Minibinder design against a cystatin domain-containing protein from Opisthorchiidae

Target sequence: MWVSLVVAFACLSVYETQAYRFGLLGGYSQPECPTDEQQKMFSSMIQQSGQENGLSELDGSSTVDVLQVEMQIVQGTNYRGLVRVNDNDCYTVVIHEDLPNQYGSDGPYSILGVNDAECSPEIDC

Starting binder: NEEREALEEILEALLNAALRITEIMKEIYENSGESPEGKEMRDRLAEIHKIIHKGIVAVQSILAQ

Predicted structure:
Amino acid sequence: MWVSLVVAFACLSVYETQAYRFGLLGGYSQPECPTDEQQKMFSSMIQQSGQENGLSELDGSSTVDVLQVEMQIVQGTNYRGLVRVNDNDCYTVVIHEDLPNQYGSDGPYSILGVNDAECSPEIDC
Amino acid sequence: NEEREALEEILEALLNAALRITEIMKEIYENSGESPEGKEMRDRLAEIHKIIHKGIVAVQSILAQ
């Protein structure tokens, strides 16, 4: 057991730059195409709370297109979406969904963060 | 590397278990709402989810090294 762990650590130092298929760096899954439910969730949350989370130029006529979604299991679920607004600017938006024993009157979703991003999804949808 | 592959399989199983528990909790909520019985069932499942989540974090940490 212990000897196998020492060998495993030595091998890992050779592979530490290797990409992990399951999103092990940072704990997110591989990117996937959004489900219809995920597209609606991102669109709804961005329209409700996007301006106060850094999307200050967003308005009621803005379009939101989710290009890819990654998932992280926490106490609940974090969704990291690459979104394109008005067919022009892209952002990484992280939305948290509460575990169902934690639902409050505010609903289960909250935006955790928005960052500028390249419109370069890893997958075609 | 058999040990890494075994950890990746364990991680996949833990992730799937966590997702299934979450789905069961959602179903209970849809059927029971905020009833005390439903809430107790969801809280018990959340305790199991917490244990599984600790396992996920531990395995992810080892695989990230």

Every structure and outcome here was predicted by computer, and none was measured in a lab.

Round 1. Putting R42I into the binder's second helix raised predicted affinity. Arginine had lain against target P100 and N101 and hydrogen-bonded to the P100 backbone. Isoleucine kept the packing without that bond, and binder Y29 also reached P100, although binder M25 and D43 lost their contacts with N101. A compact nonpolar side chain probably suited the proline ring better. R42I was carried forward.

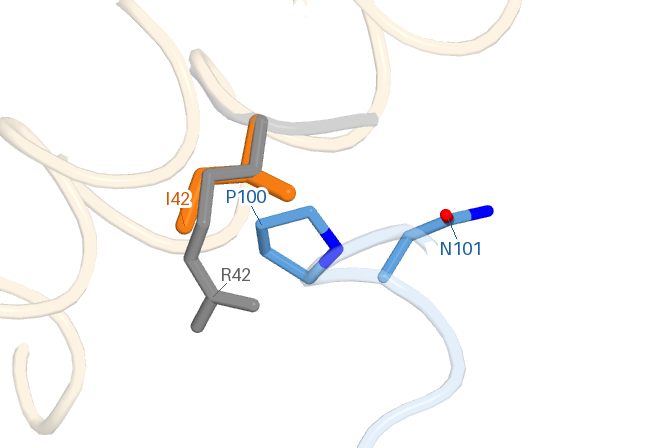
R42I beside target P100 and N101, with the old side chain gray, the new one orange and target residues blue. Each close-up shows one of several predicted models, with close polar atoms joined by dashes; some don't hold up in repeat predictions, and the text doesn't count them.

Round 2. I10T, N16R, M25L and H49R together were expected to leave binding about the same. R49 added hydrogen bonds to the backbone of target V74 and G76. However, the pose shifted, binder L19 left target I73, and binder T22 and L25 lacked the earlier contacts with target L99. Lost packing may have offset the new bonds, and the set was dropped.

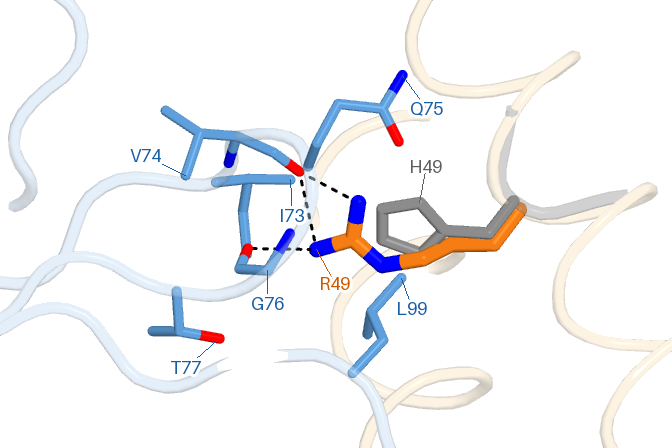
H49R near target V74, G76 and L99.

Round 3. For R20Q, the predicted change in binding was negligible. Neither side chain held a steady contact with the target from this first-helix position, and R20 stayed.

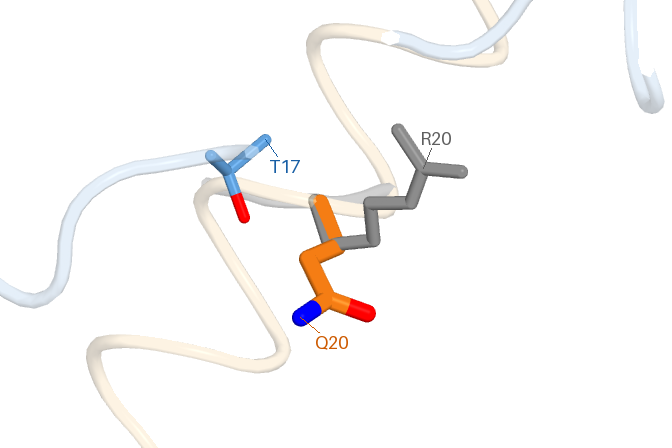
R20Q near target T17.

Round 4. E12F, in the first helix, left the modelled interaction about as strong as before. Glutamate had only grazed target Y20, whereas phenylalanine rested against target V14 and Q18. The added packing brought no evident benefit, so the replacement was not kept.

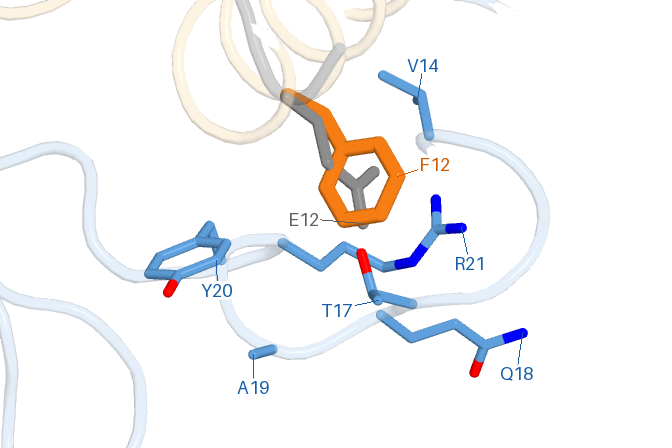
E12F among target V14, Q18 and Y20.

Round 5. E8P with K26Q was flagged for a predicted loss of affinity. P8 gave up a contact with target L24, and Q26 reduced the salt bridge with target E97 to a hydrogen bond. Either the missing charge or a proline disturbing the first helix could have been responsible. Both were discarded.

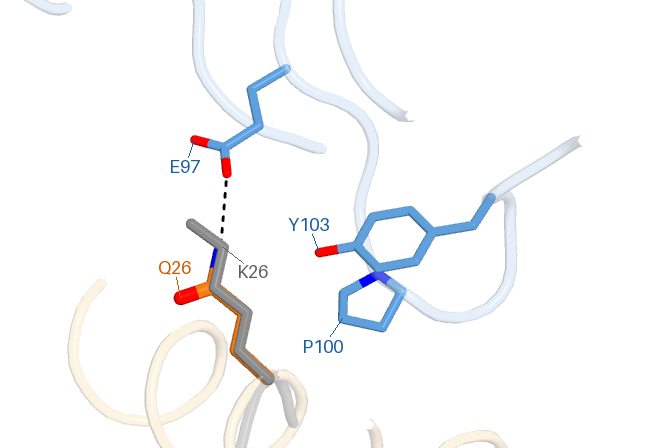
K26Q beside target E97, P100 and Y103.

Round 6. With A18T, L19I, Y29L and I56Y installed, the design was predicted to be a far inferior binder. It could not be placed reliably on the target. Binder L19 had nestled against target Y20, M71 and I73, and Y29 against target P100 and Y103. Reshaping both hydrophobic contacts may have been costly, but no single cause could be identified, and the set was rejected.

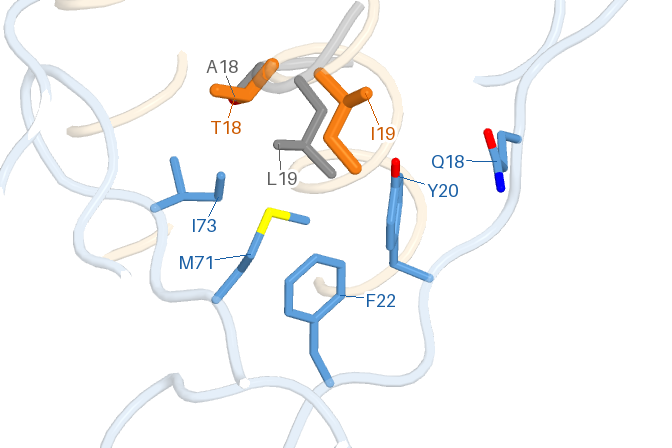
L19I and A18T near target Y20, M71 and I73.

Round 7. When L15M and K26A went in, predicted affinity fell sharply. Methionine kept leucine's contacts with target F22 and I73, but alanine lost the salt bridge to target E97 and merely brushed P100. That pointed to K26 as the likelier cause, without isolating it. Neither was kept.

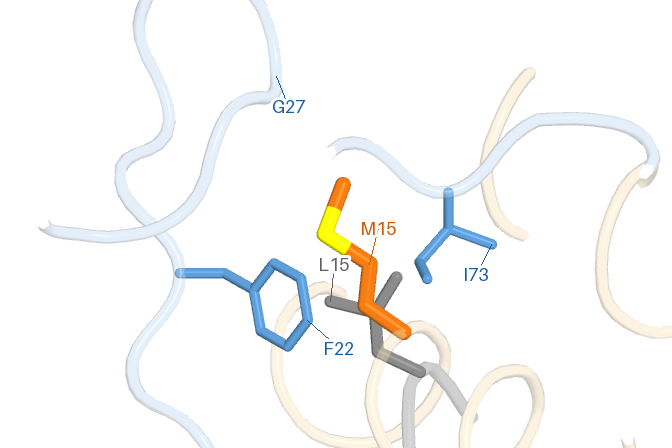
L15M beside target F22 and I73.

Round 8. A6L, L19W, E23I and M25Y were expected to weaken binding greatly. No dependable binding geometry emerged. Binder positions 6 and 23 had made no steady contact, so the more plausible trouble was large rings crowding the sites of L19, at target Y20, M71 and I73, and M25, at target L99 and P100. The set was dropped.

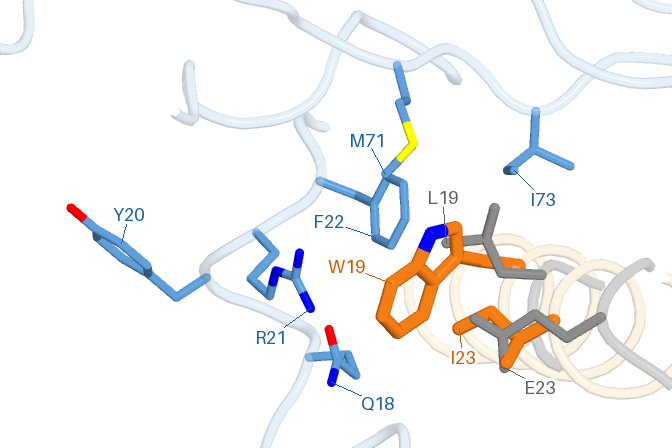
L19W and E23I near target Y20, M71 and I73.

Round 9. The computed binding change for E8Q with E9P was essentially none. Q8 stayed against target L24 and added a hydrogen bond to the target G23 backbone, while position 9 remained out of contact. Binder Q60 also bonded to the backbone of target L25. These gains did not explain the flat result, and the pair was set aside.

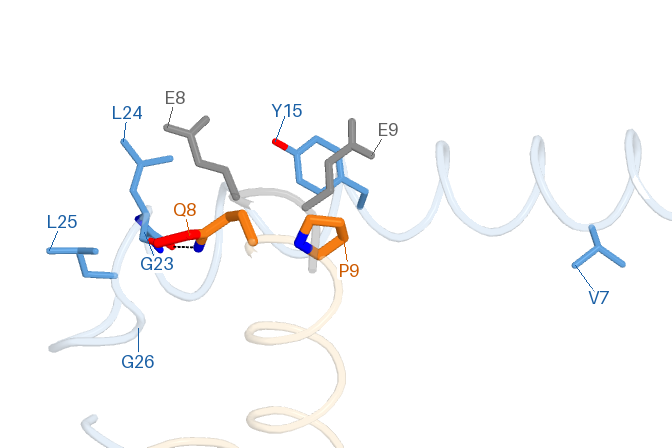
E8Q and E9P near target G23, L24 and L25.

Round 10. E23D made no appreciable difference to the predicted interaction. It shortened an acidic side chain that had no lasting contact with the target before or after. E23 was retained.

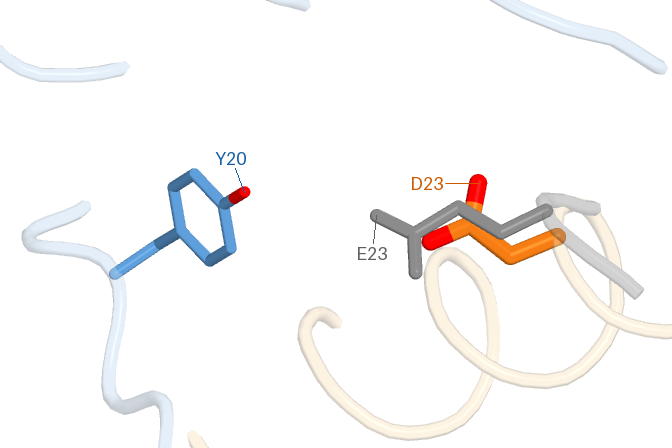
E23D near target Y20.

Round 11. A6F, K26P, Y29V and H53N were flagged for a large predicted affinity loss. The complex had no trustworthy arrangement. The set removed the charge paired with target E97 and the rings lying against target Y103 and V74, and it put proline inside the first helix. Any of these could have mattered, and none was kept.

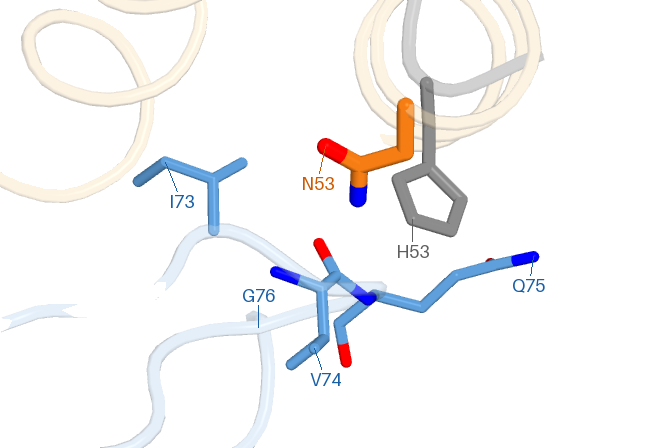
H53N beside target V74 and Q75.

Round 12. With L15F and H49Y in place, the design was modelled as an equivalent binder. F15 extended leucine's contacts at target F22 and I73 to Y20, S29 and M71. Y49 kept target L99, reached I73 and Q75, and hydrogen-bonded to the V74 and G76 backbone. The larger rings fitted in a shifted pose but offered no net advantage, so the best design so far stood.

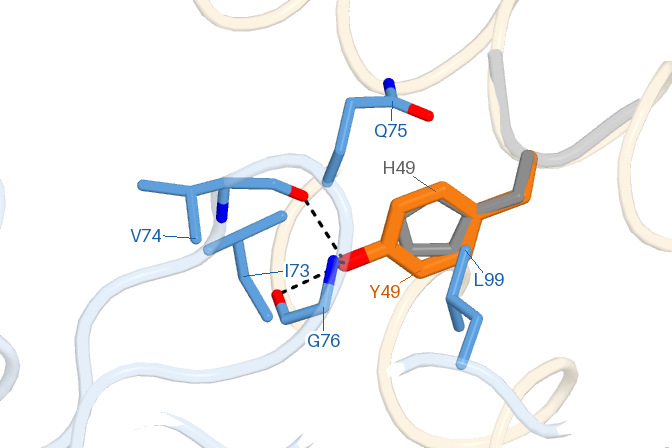
H49Y beside target V74, G76 and L99.

Round 13. Introducing L11F, A13D, I42V and H49A lowered predicted affinity steeply. The binder's placement became uncertain. Valine and alanine offered less surface where I42 had met target P100 and N101 and H49 had met target L99, while phenylalanine added bulk at target L24. Poorer fit was a reasonable guess, and all four were rejected.

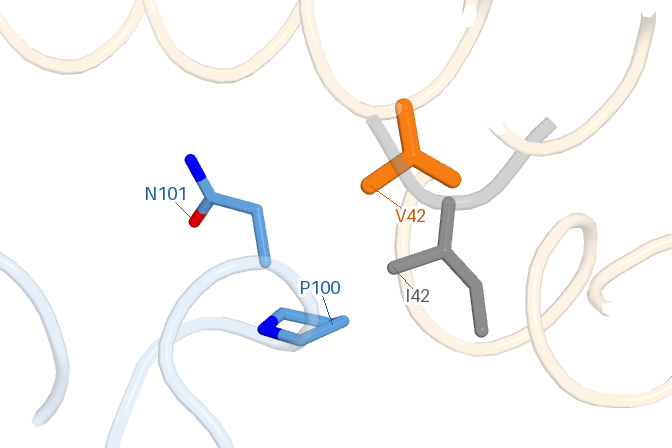
I42V beside target P100 and N101.

Round 14. K26R, H49R, H53Y and Q60E were expected to weaken binding. R26 preserved the salt bridge with target E97, and Y53 touched target I73 as well as V74. R49 bonded to the backbone of target V74 and G76, and E60 to that of G26. Yet binder T22 lost target L99 and binder A46 lost target N101. As in round 2, new backbone bonds seemed not to outweigh lost packing. The set was discarded.

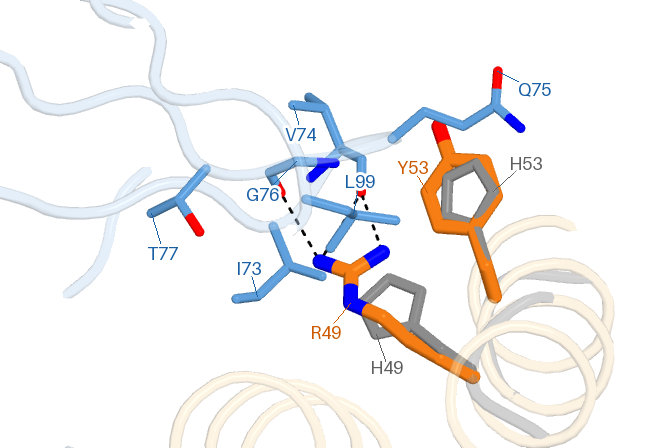
H49R and H53Y along target I73, V74, G76 and L99.

Round 15. For E12Q with A46G, the predicted change in binding was an increase. Where glutamate had skimmed target Y20, Q12 lay against target R21 and F22 and hydrogen-bonded to the F22 backbone, perhaps because an amide can donate a bond that a carboxylate cannot. G46 withdrew somewhat from target N101, which binder M25 regained. Binder E9 formed a salt bridge with target R21, and binder L11 reached target L25. The credit could not be divided, and both replacements were carried forward.

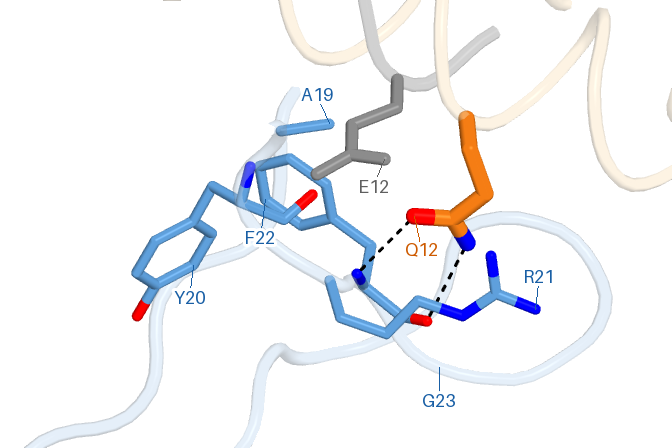
E12Q beside target R21 and F22.

Round 16. Q12N, K26M, D43Y and Q60L greatly weakened the modelled interaction. No convincing complex was obtained. The set shortened the amide bonded to target F22, removed the charge facing target E97, and eliminated the amide bonded to the target L25 backbone. These polar anchors may have mattered jointly, and the best design so far was unchanged.

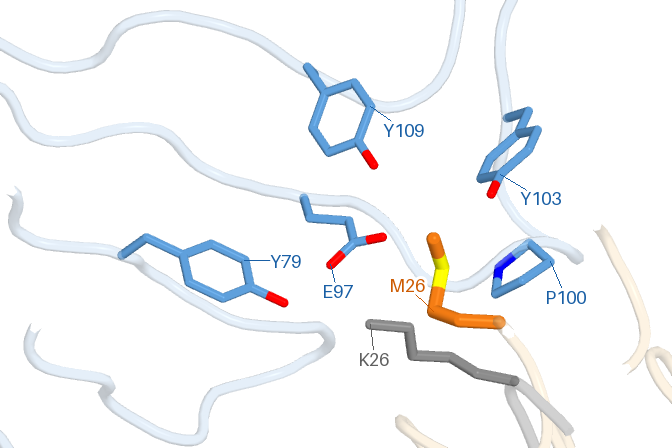
K26M near target E97, P100 and Y103.

Round 17. A18F alone drew a flag for a large predicted drop in affinity. Alanine had sat just within reach of target I73, and with phenylalanine the binder found no reliable position. The ring probably lacked room between the first helix and the target. A18 stayed.

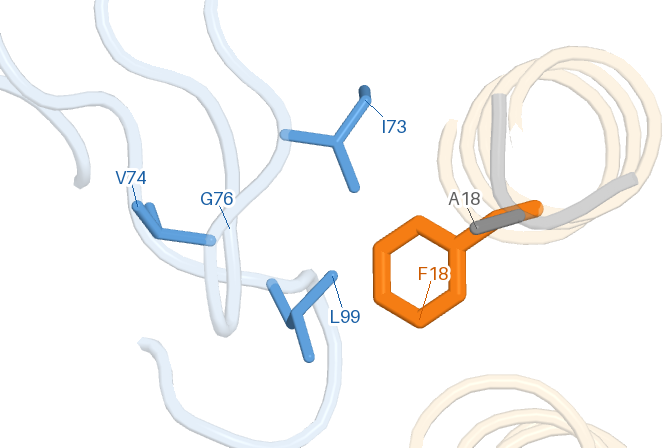
A18F near target I73, V74 and L99.

Round 18. With I24A, M25F, L45R and A64L installed, the design was predicted to be a much poorer binder. Its position on the target was unresolved. Binder I24 and L45 had both touched V6 in the target's helix, and M25 had spanned target L99, P100 and N101. Shrinking, charging and stiffening these nonpolar side chains plausibly spoiled the fit, and the set was dropped.

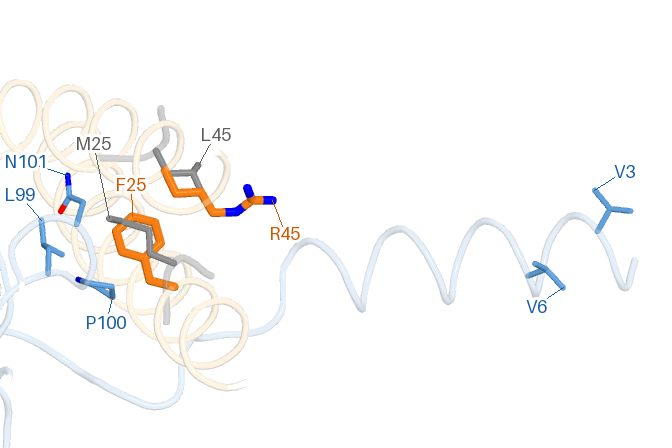
M25F and L45R near target V6, L99 and P100.

Round 19. Adding R20E, E23M, E30K and H53Y raised predicted affinity. Position 20 traded contact with target A10 for a light touch on V14, which M23 also grazed, and K30 stayed clear of the target. Y53 covered target V74 and Q75 as histidine had, while binder E9 lost its salt bridge to target R21. The contacts did not explain the gain, and H53Y had also been part of round 14's weaker set. All four were carried forward.

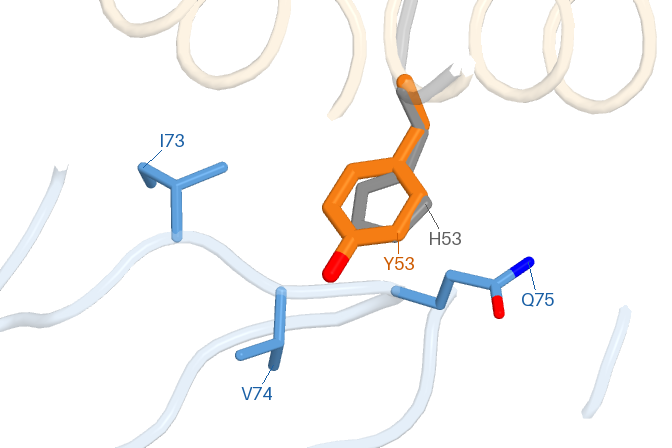
H53Y beside target I73, V74 and Q75.

The round 19 design was the best overall, combining E12Q, R20E, E23M, E30K, R42I, A46G and H53Y. It had a confidently modelled interface and was predicted to bind far better than the starting binder.

Final binder: NEEREALEEILQALLNAALEITMIMKEIYKNSGESPEGKEMIDRLGEIHKIIYKGIVAVQSILAQ

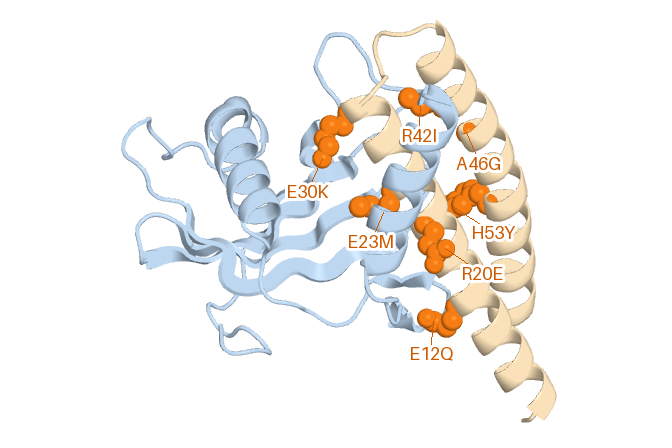
The final complex, with the target pale blue, the binder pale orange and side chains that differ from the start as orange spheres.

The predictions favored a largely hydrophobic binder face. Binder L15 and L19 covered the target patch around Y20, F22, M71 and I73, while binder L11 and L63 flanked target L25. Binder T22, M25, Y29, I42 and H49 lined the target loop from L99 to Y103, with isoleucine preferred over arginine at 42. A ring at binder position 53 lay against target V74 and Q75. The favored polar anchors were a positive charge at binder 26 for target E97, and glutamines at 12 and 60 for the backbone of target F22 and L25, although their support came from combined replacements.

The clearest thing to avoid was bulk at binder position 18. Every set that removed the charge at 26, replaced L19 or Y29, or put an aromatic ring at 25 was also predicted to bind worse, though none isolated the cause. Extra contacts alone did not ensure a predicted gain, particularly when existing packing was lost.